# Binding the N-terminal strand of a Campylobacter terminase family protein

A phenylalanine sits on the N-terminal strand of this target, a Campylobacter terminase family protein (possibly one domain of it). A 66-residue minibinder pairs with both edges of that strand, using its own third and fourth strands. All structures and effects on binding here are computational predictions, not measurements.

Target: MKLKIDFSYTPAQLKVFDDKNPRFITVAKGRRLGFTRGSAKFVIENLLLGQNVLWVDTIQANLQNYYELYFTLELKNLPKDFYSWSVQDKKLIINGAVLHMRSAERSENIEGFGYDLVILNEAGIILKGSKGEYLWYNAIRPMLLDNPKSRAIIGGVPKGKNLFYELCRKELSDKNWKHFQFSSYDNPFLKEEQIKELIEEVGGEGSEVVKQEIYGEFIDSSSAELFSLSEIENAMSKNSFSIEKMQGENIWGA

Starting binder: EEEEEEFTVTMFDGGEYIVTVRIETTPVDDVRIKRTLYLKIKRVGDDDDDDDDDEISITIDDDDDD

Here is the predicted structure of the unmutated complex.
């Protein structure tokens, strides 16, 4: 069998997906950039190359819907015997390679399968608060460390200055990290009139929310200002040390 | 530029297949870049020269949504 599969990417999408030098890529973006659909295409491309992928999204109950929104349109033209989807396992198989779809809500269910690529979708949401710190420090980062060839792409609209903000700043001190920032204007298929409508929906030009939702900028919020991200990172270092010591002594709920 | 890879997989029929993938990237216009994957899939143990003539062309398009 011979297949010729054409994918169409925007320049912003390929600027991210073709950068193979960093292990970890962060993408702070405006709404309707098209990054989630571009990421789904890139995942299909990686599965076709025999690479296994983890996709982390927000809510467990919605994983089937996220699959249908992001993947089914892209897959419908593939021969039916070439791919399969498991509703129970939230698992897509293409060409023998595996995509697992998992949620930040149930991050304890994320297992070290041996993924080549990890996608954190809606990073501004899933990396928020103590659940976001558990997701990154207890589920994702350890599996990336266990598989040194693995990569991660961490993208979303900013939602205040949380762990996603701190990860976006890692390129300043760590060459394994690369940060991209795009606005909604970087989607060439959005007409200026459509973006102006989005701007009015979120509060009008000049509002703080427009900086976040359209321009992909990190803004302060009252809830985010309760904790500095530097203090959270320092506390997580101390807690990780304490957790290792407690786990070594088997103190957890025993 | 050239990304040509070969690997073996087990498909849904339980058969082992050799997959060869070649990737080409071509500008379409100022706003679209086409990436083409050419896959050749052969069952291990088959005399497969006849299958080389059956190419299926697939386009995966995206409009603009996130």
């Amino acid at each position: 069998m011979k297949l010729k599969i054409d994918f169409s990417y925007t320049p912003a999408q390929l600027k991210v997906f073709d950068d193979k030098n960093p292990r970890f890529i962060t993408v702070a973006k405006g709404r309707r950039l098209g990054f989630t659909r571009g990421s789904a295409k890139f995942v299909i491309e990686n599965l076709l190359l025999g690479q296994n992928v983890l996709w982390v999204d927000t809510i467990q109950a919605n994983l089937q819907n996220y699959y249908e929104l992001y993947f089914t349109l892209e897959l419908k033209n593939l021969p039916k015997d070439f791919y399969s989807w498991s509703v129970q396992d939230k698992k897509l198989i293409i060409n023998g390679a595996v995509l697992h779809m998992r949620s930040a809500e149930r991050s304890e269910n994320i297992e070290g399968f041996g993924y080549d690529l990890v996608i954190l979708n809606e990073a501004g949401i899933i990396l928020k608060g103590s659940k976001g710190e558990y997701l990154w420090y207890n589920a994702i980062r350890p599996m990336l460390l266990d598989n040194p060839k693995s990569r991660a792409i961490i993208g979303g609209v900013p939602k205040g200055k949380n762990l996603f903000y701190e990860l976006c700043r890692k390129e300043l001190s760590d060459k394994n990290w690369k940060h991209f920032q795009f606005s909604s204007y970087d989607n060439p298929f959005l007409k200026e009139e459509q973006i102006k409508e989005l701007i009015e929906e979120v509060g009008g030009e000049g509002s703080e929310v427009v900086k976040q939702e359209i321009y992909g900028e990190f803004i302060d919020s009252s809830s985010a200002e309760l904790f500095s991200l530097s203090e959270i990172e320092n506390a997580m270092s101390k807690n990780s040390f304490s957790i290792e010591k407690m786990q070594g002594e088997n103190i957890w709920g025993a | 530029e050239e990304e040509e890879e070969e690997f073996t997989v087990t498909m849904f029929d339980g058969g082992e297949y050799i997959v060869t993938v070649r990737i080409e990237t071509t500008p379409v216009d100022d706003v679209r870049i086409k990436r083409t994957l050419y896959l050749k899939i052969k069952r291990v143990g088959d005399d497969d020269d006849d299958d080389d003539d059956d190419e299926i062309s697939i386009t995966i398009d995206d409009d603009d949504d996130d």

Each candidate makes swaps in the best design so far and is compared with it.

## Either side of the target's strand

Binder Ile41 touches target Met1 and Phe82, and binder Ile58 touches target Ile5, Asn77 and Leu78. Does I41M+I58Y bind more tightly or more loosely? Neither; it is predicted to bind about as well, so the starting design stays. Tyr58 also reaches target Leu3 and Pro79, without evident benefit.

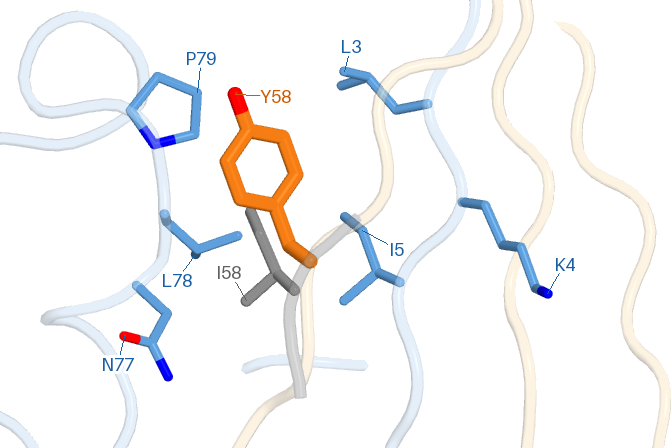
I58Y near target Leu3, Ile5 and Pro79, with the old side chain gray, the new one orange and target residues blue. Throughout, dashed lines are the polar contacts of just the one model drawn; a bond that most other predictions lack is treated as absent in the text.

Binder Leu37 lies against target Phe7, Glu45 and Leu48. Is L37R+I58L a gain, a loss or neutral? A large predicted loss. No reliable bound structure emerges; placing arginine's charge in a mostly nonpolar patch is a plausible cause.

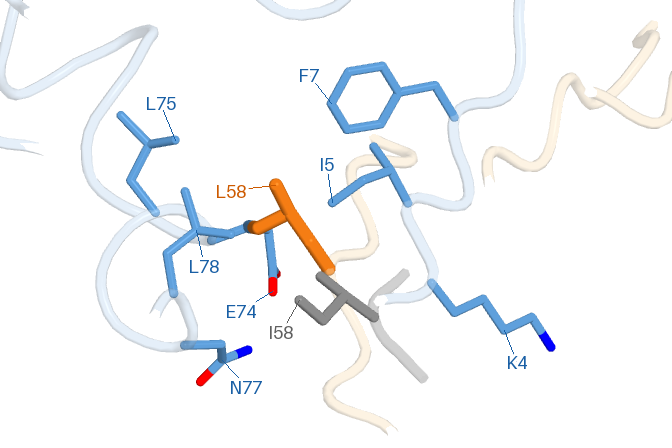
I58L near target Ile5, Asn77 and Leu78.

Binder Ile60 touches target Ile5, Phe7, Lys41 and Glu74. Is L37F+I60F tighter, looser or the same? Tighter, by prediction, and both swaps are kept. The rings preserve those contacts, with Phe37 adding target Leu49 and Phe60 adding target Ile44. They probably fill the space flanking the strand more completely.

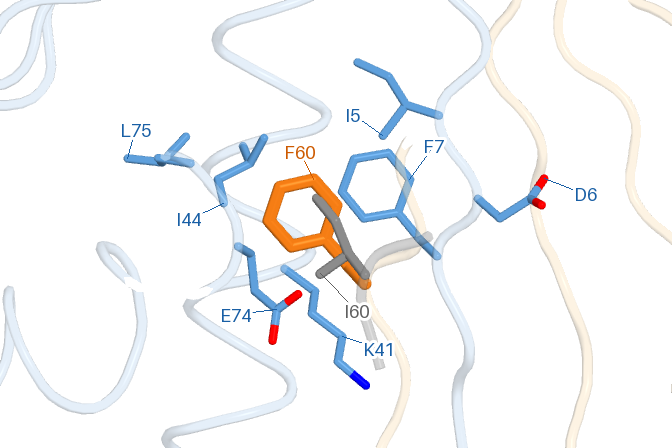
I60F near target Phe7, Ile44 and Glu74.

Binder Phe37 now covers target Phe7, Glu45, Leu48 and Leu49, while binder Asp50 makes a backbone hydrogen bond to target Lys2. Would F37A+D50R improve the design? Probably not; it is predicted to be worse. Ala37 retains only strand pairing, likely leaving a hollow, and Arg50 finds no lasting partner.

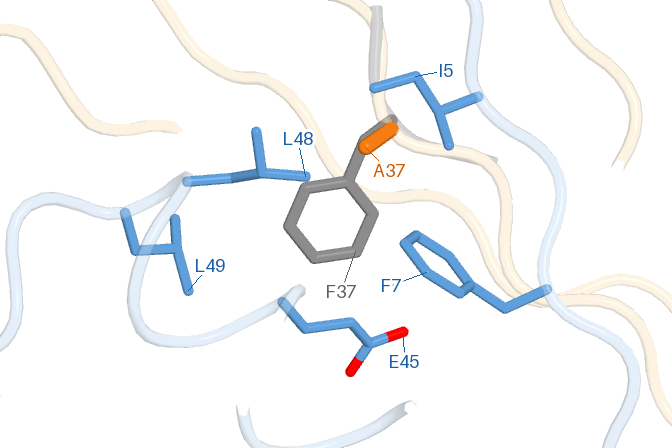
F37A near target Phe7, Leu48 and Leu49.

## Around the target's Ser8 and Tyr9

Binder Arg32 touches target Phe189, and binder Asp62 forms a salt bridge with target Lys41. Binder Lys42 has no stable contact, and Asp54 grazes target Lys2. Is binding better or worse after R32E+K42Y+D54P+D62I? Better, as modelled, and all four carry forward. Glu32 hydrogen-bonds to target Ser8, while Ile62 nestles against target Ser8, Tyr9 and Phe189. Nonpolar packing may outweigh an exposed salt bridge, though no swap is isolated.

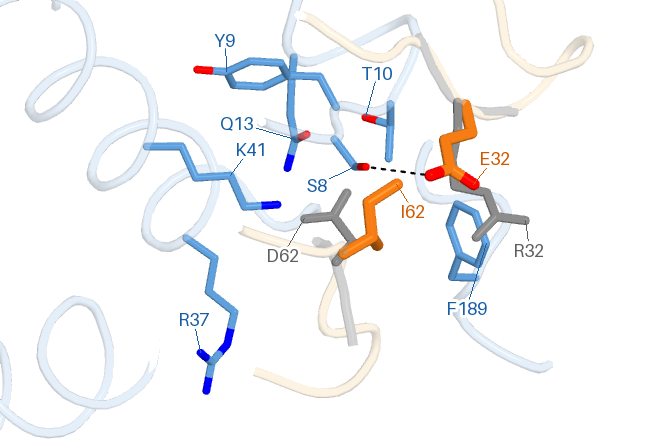
D62I and R32E near target Ser8, Tyr9 and Phe189.

Binder Glu32 holds target Ser8, and binder Phe60 spans target Ile5, Phe7, Lys41, Ile44, Glu74 and Leu75. Does E32L+F60M give the target a stronger partner? No, a weaker one is predicted. Leu32 trades the hydrogen bond for contact with target Phe189. Met60 gains target Leu78 but loses Lys41, Leu75 and backbone pairing with Ser8, so this end of the strand may be less secure.

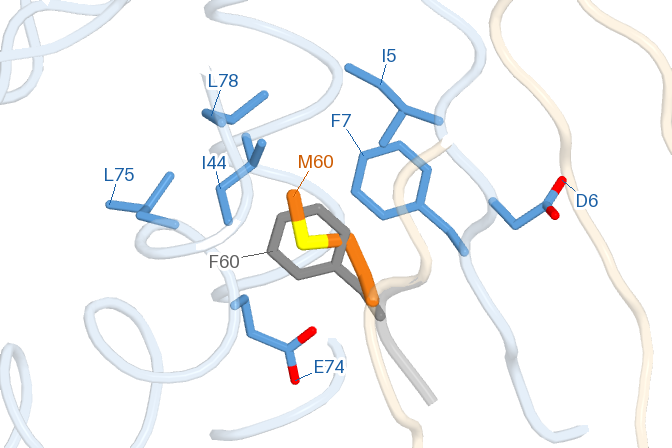
F60M near target Phe7, Ile44 and Leu78.

Binder Arg35 forms salt bridges with target Asp18 and Glu45, and binder Pro54 skims target Lys2. Does R35K+P54A bind more tightly or more loosely? More loosely, the prediction says. Lys35 keeps both bridges and Ala54 remains peripheral, so the contacts do not explain the loss.

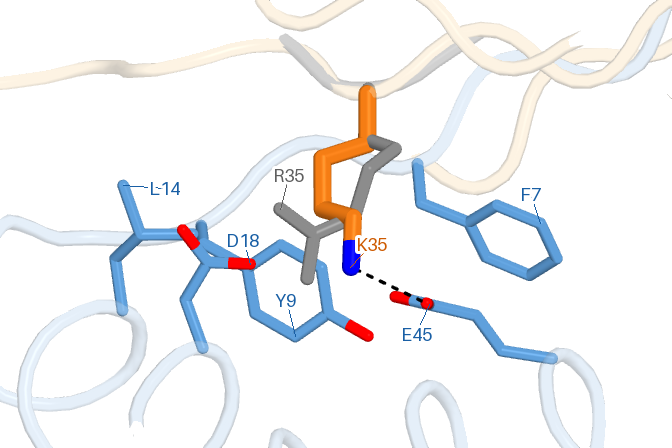
R35K near target Asp18 and Glu45.

Binder Val21 rests on target Leu49, and binder Glu32 bonds to target Ser8. Is V21H+E32D a gain, a loss or neutral? A large computed loss. The shorter Asp32 loses the hydrogen bond, while His21 sets a polar ring against Leu49. Either could contribute.

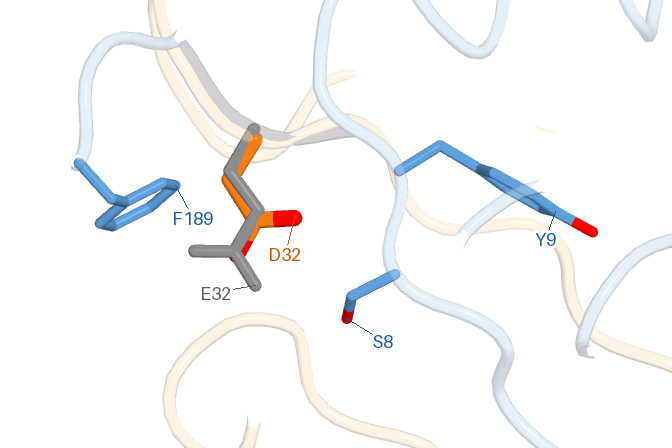
E32D near target Ser8 and Tyr9.

## The margins of the paired strands

Binder Ile41 still touches target Met1 and Phe82, and binder Ile58 touches target Asn77 and Leu78. Is I41F+I58Y tighter, looser or the same? Predicted looser. Phe41 adds target Leu3 and Asn95, and Tyr58 adds target Ile5 and Pro79, but binder Met11 loses Asn95. Crowding by Phe41 is possible, since Tyr58 was tolerated earlier, albeit in a different design.

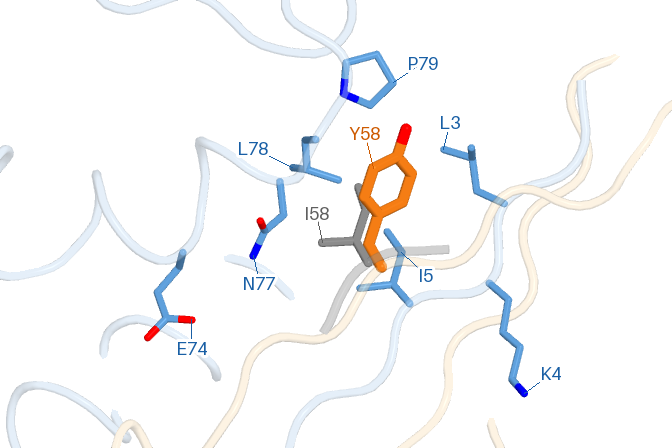
I58Y near target Ile5, Leu78 and Pro79.

Binder Lys40 lies along target Lys2, and binder Ile62 meets target Ser8, Tyr9 and Phe189. Would K40R+I62L improve the design? Probably not; predicted binding looks unchanged, and neither swap is kept. Arg40 only brushes the target, while Leu62 retains isoleucine's partners, suggesting that either branched shape fits.

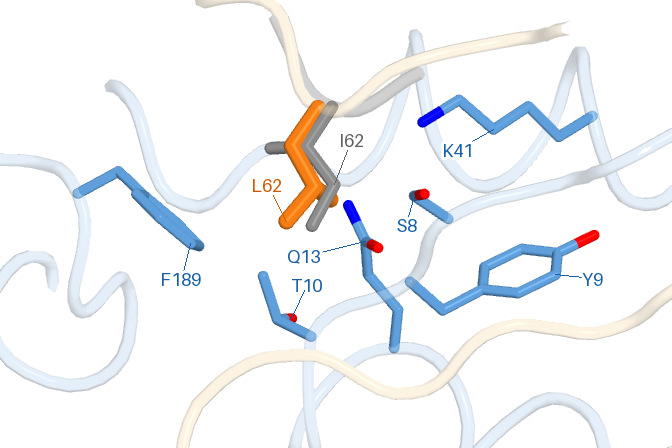
I62L near target Ser8, Tyr9 and Phe189.

Binder Met11 touches target Asn95, and binder Leu39 pairs its backbone with target Leu3. Is binding better or worse after M11H+L39Y? Worse, as computed. Both new residues hydrogen-bond to Asn95, and Tyr39 also lodges against target Leu3, Leu48 and Phe82. However, binder Phe7, Val9 and Phe12 each lose contact, perhaps displaced by the added bulk.

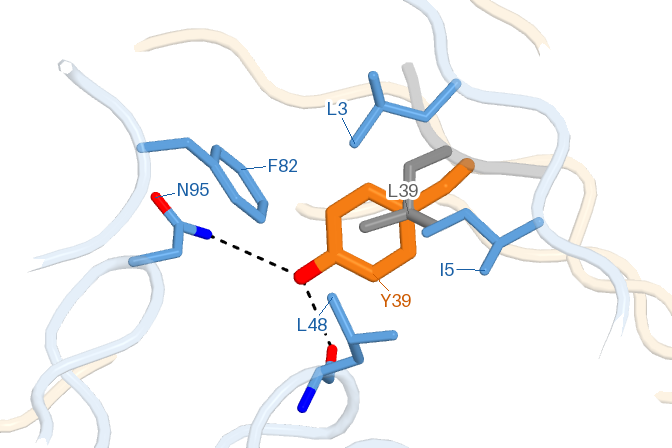
L39Y near target Leu48, Phe82 and Asn95.

Binder Glu55 lies against target Lys2 and Lys4, while binder Glu32 bonds to target Ser8. Does E32Y+E55Q make a stronger partner? No, it is expected to be weaker. Tyr32 touches Ser8 without the hydrogen bond, and Gln55 keeps its contacts but gives up a charge that plausibly complements the lysines.

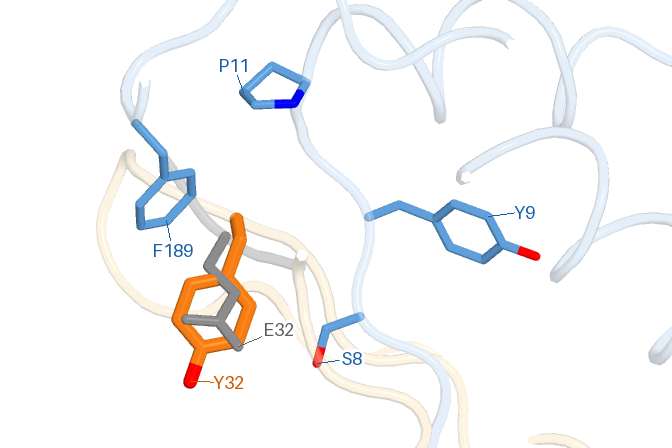
E32Y near target Ser8 and Tyr9.

## The Leu49 face and the binder's fourth strand

Binder Phe7 covers target Leu49 and Gly50, and binder Asp65 grazes target Arg32. Does F7L+D65S bind more tightly or more loosely? Neither; the prediction is similar, so the best design so far stands. Leu7 still covers Leu49, which may suffice, and Ser65 stays peripheral.

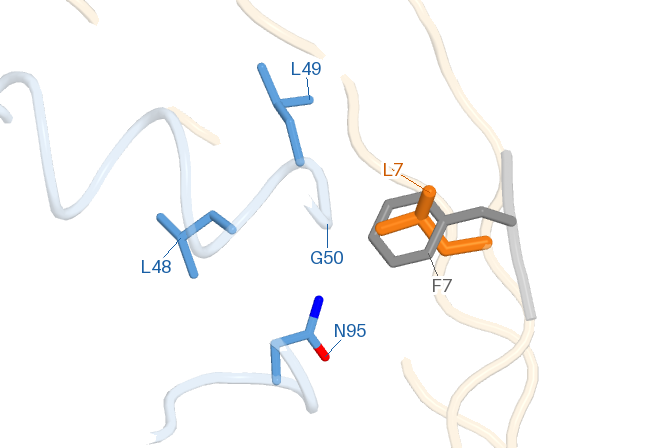
F7L near target Leu49 and Gly50.

Binder Glu5 hardly reaches target Leu49, while binder Ile58 touches target Asn77 and Leu78. Is E5Y+I58A a gain, a loss or neutral? A predicted gain, and both swaps are kept. Tyr5 settles onto Leu49, probably suiting that nonpolar surface better than a carboxylate. Ala58 retains Leu78 and backbone pairing with target Lys4 and Asp6, so bulk seems unnecessary there.

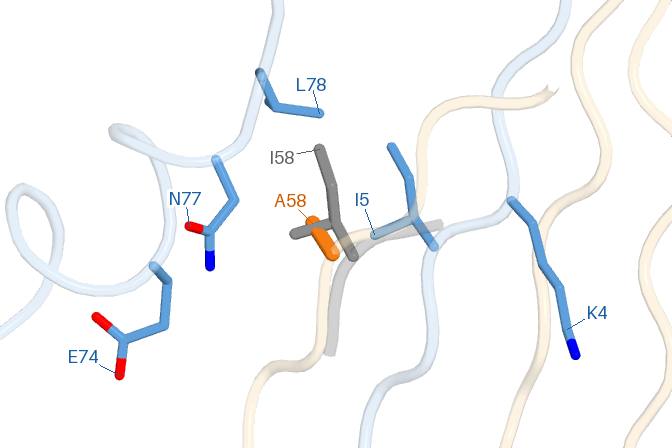
I58A near target Asn77 and Leu78.

Binder Val19 touches target Asn95, and binder Ile23 touches target Leu49. Binder Ala58 and Phe60 pair with the target's strand, with Phe60 also against target Phe7 and Ile44. Is V19M+I23V+A58G+F60L tighter, looser or the same? Far looser, by prediction, and the binder shifts. Met19 adds target Phe82, but Val23 and Leu60 lose stable contact and Gly58 loses its pairing. Glycine's flexibility and the missing ring may together release the fourth strand.

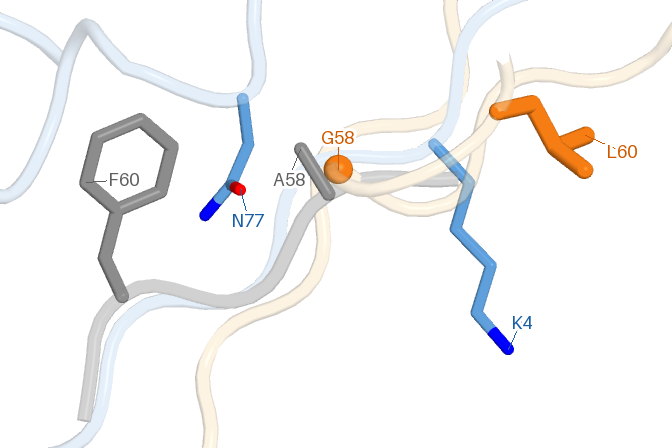
F60L and A58G near target Lys4 and Asn77, with the old binder laid onto the new pose.

Binder Thr36 touches target Lys4 and hydrogen-bonds to Asp6, while binder Ile62 meets target Ser8, Tyr9, Thr10 and Phe189. Would T36Q+I62A improve the design? Probably not; it is modelled as worse. Gln36 keeps the bond but leaves Lys4, and Ala62 appears too small to cover the patch that isoleucine and leucine both reach.

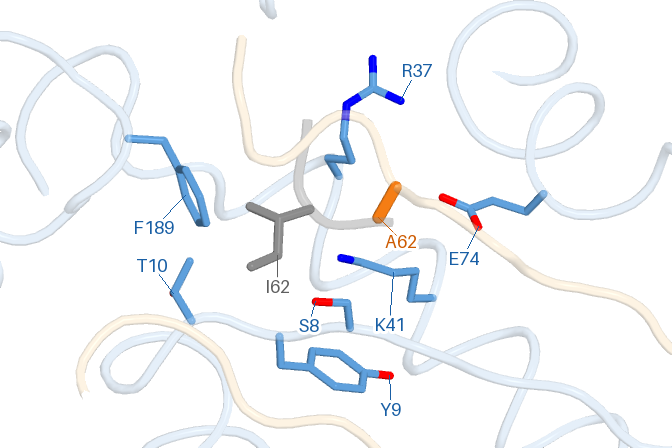
I62A near target Ser8, Tyr9 and Phe189.

## What the target wants

The best design overall carries E5Y+R32E+L37F+K42Y+D54P+I58A+I60F+D62I. Its predicted binding is far better than the start's, and its interface is modelled with confidence.

Final binder: EEEEYEFTVTMFDGGEYIVTVRIETTPVDDVEIKRTFYLKIYRVGDDDDDDDDPEISATFDIDDDD

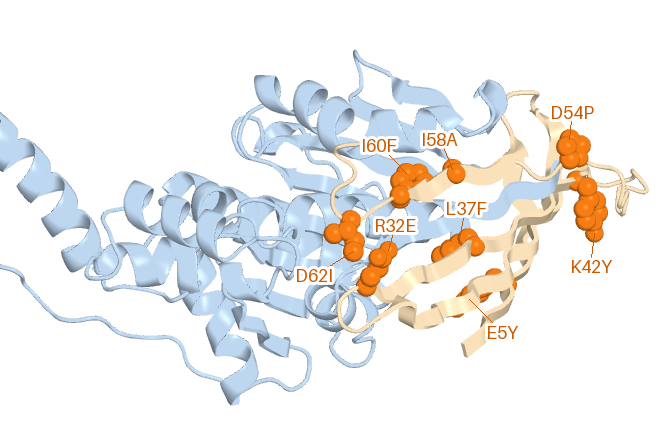
The final complex, with the target pale blue, the binder pale orange and side chains that differ from the start as orange spheres.

The predictions favor backbone pairing along both edges of the target's strand, with phenylalanines at binder positions 37 and 60 flanking target Phe7. They also favor a branched nonpolar residue at binder position 62 against target Tyr9 and Phe189, glutamate at 32 for target Ser8, and arginine at 35 for target Asp18 and Glu45. Target Leu49 appears to suit nonpolar or aromatic cover from binder positions 5, 7, 21 and 23, and alanine suffices at 58.

Because the swaps came in groups, individual preferences remain inferences. With that caution, the predictions argue against a charge or a tiny side chain at binder position 37, losing the ring at 60, glycine at 58, alanine at 62, and bulky rings at 39 or 41, even when those rings add contacts.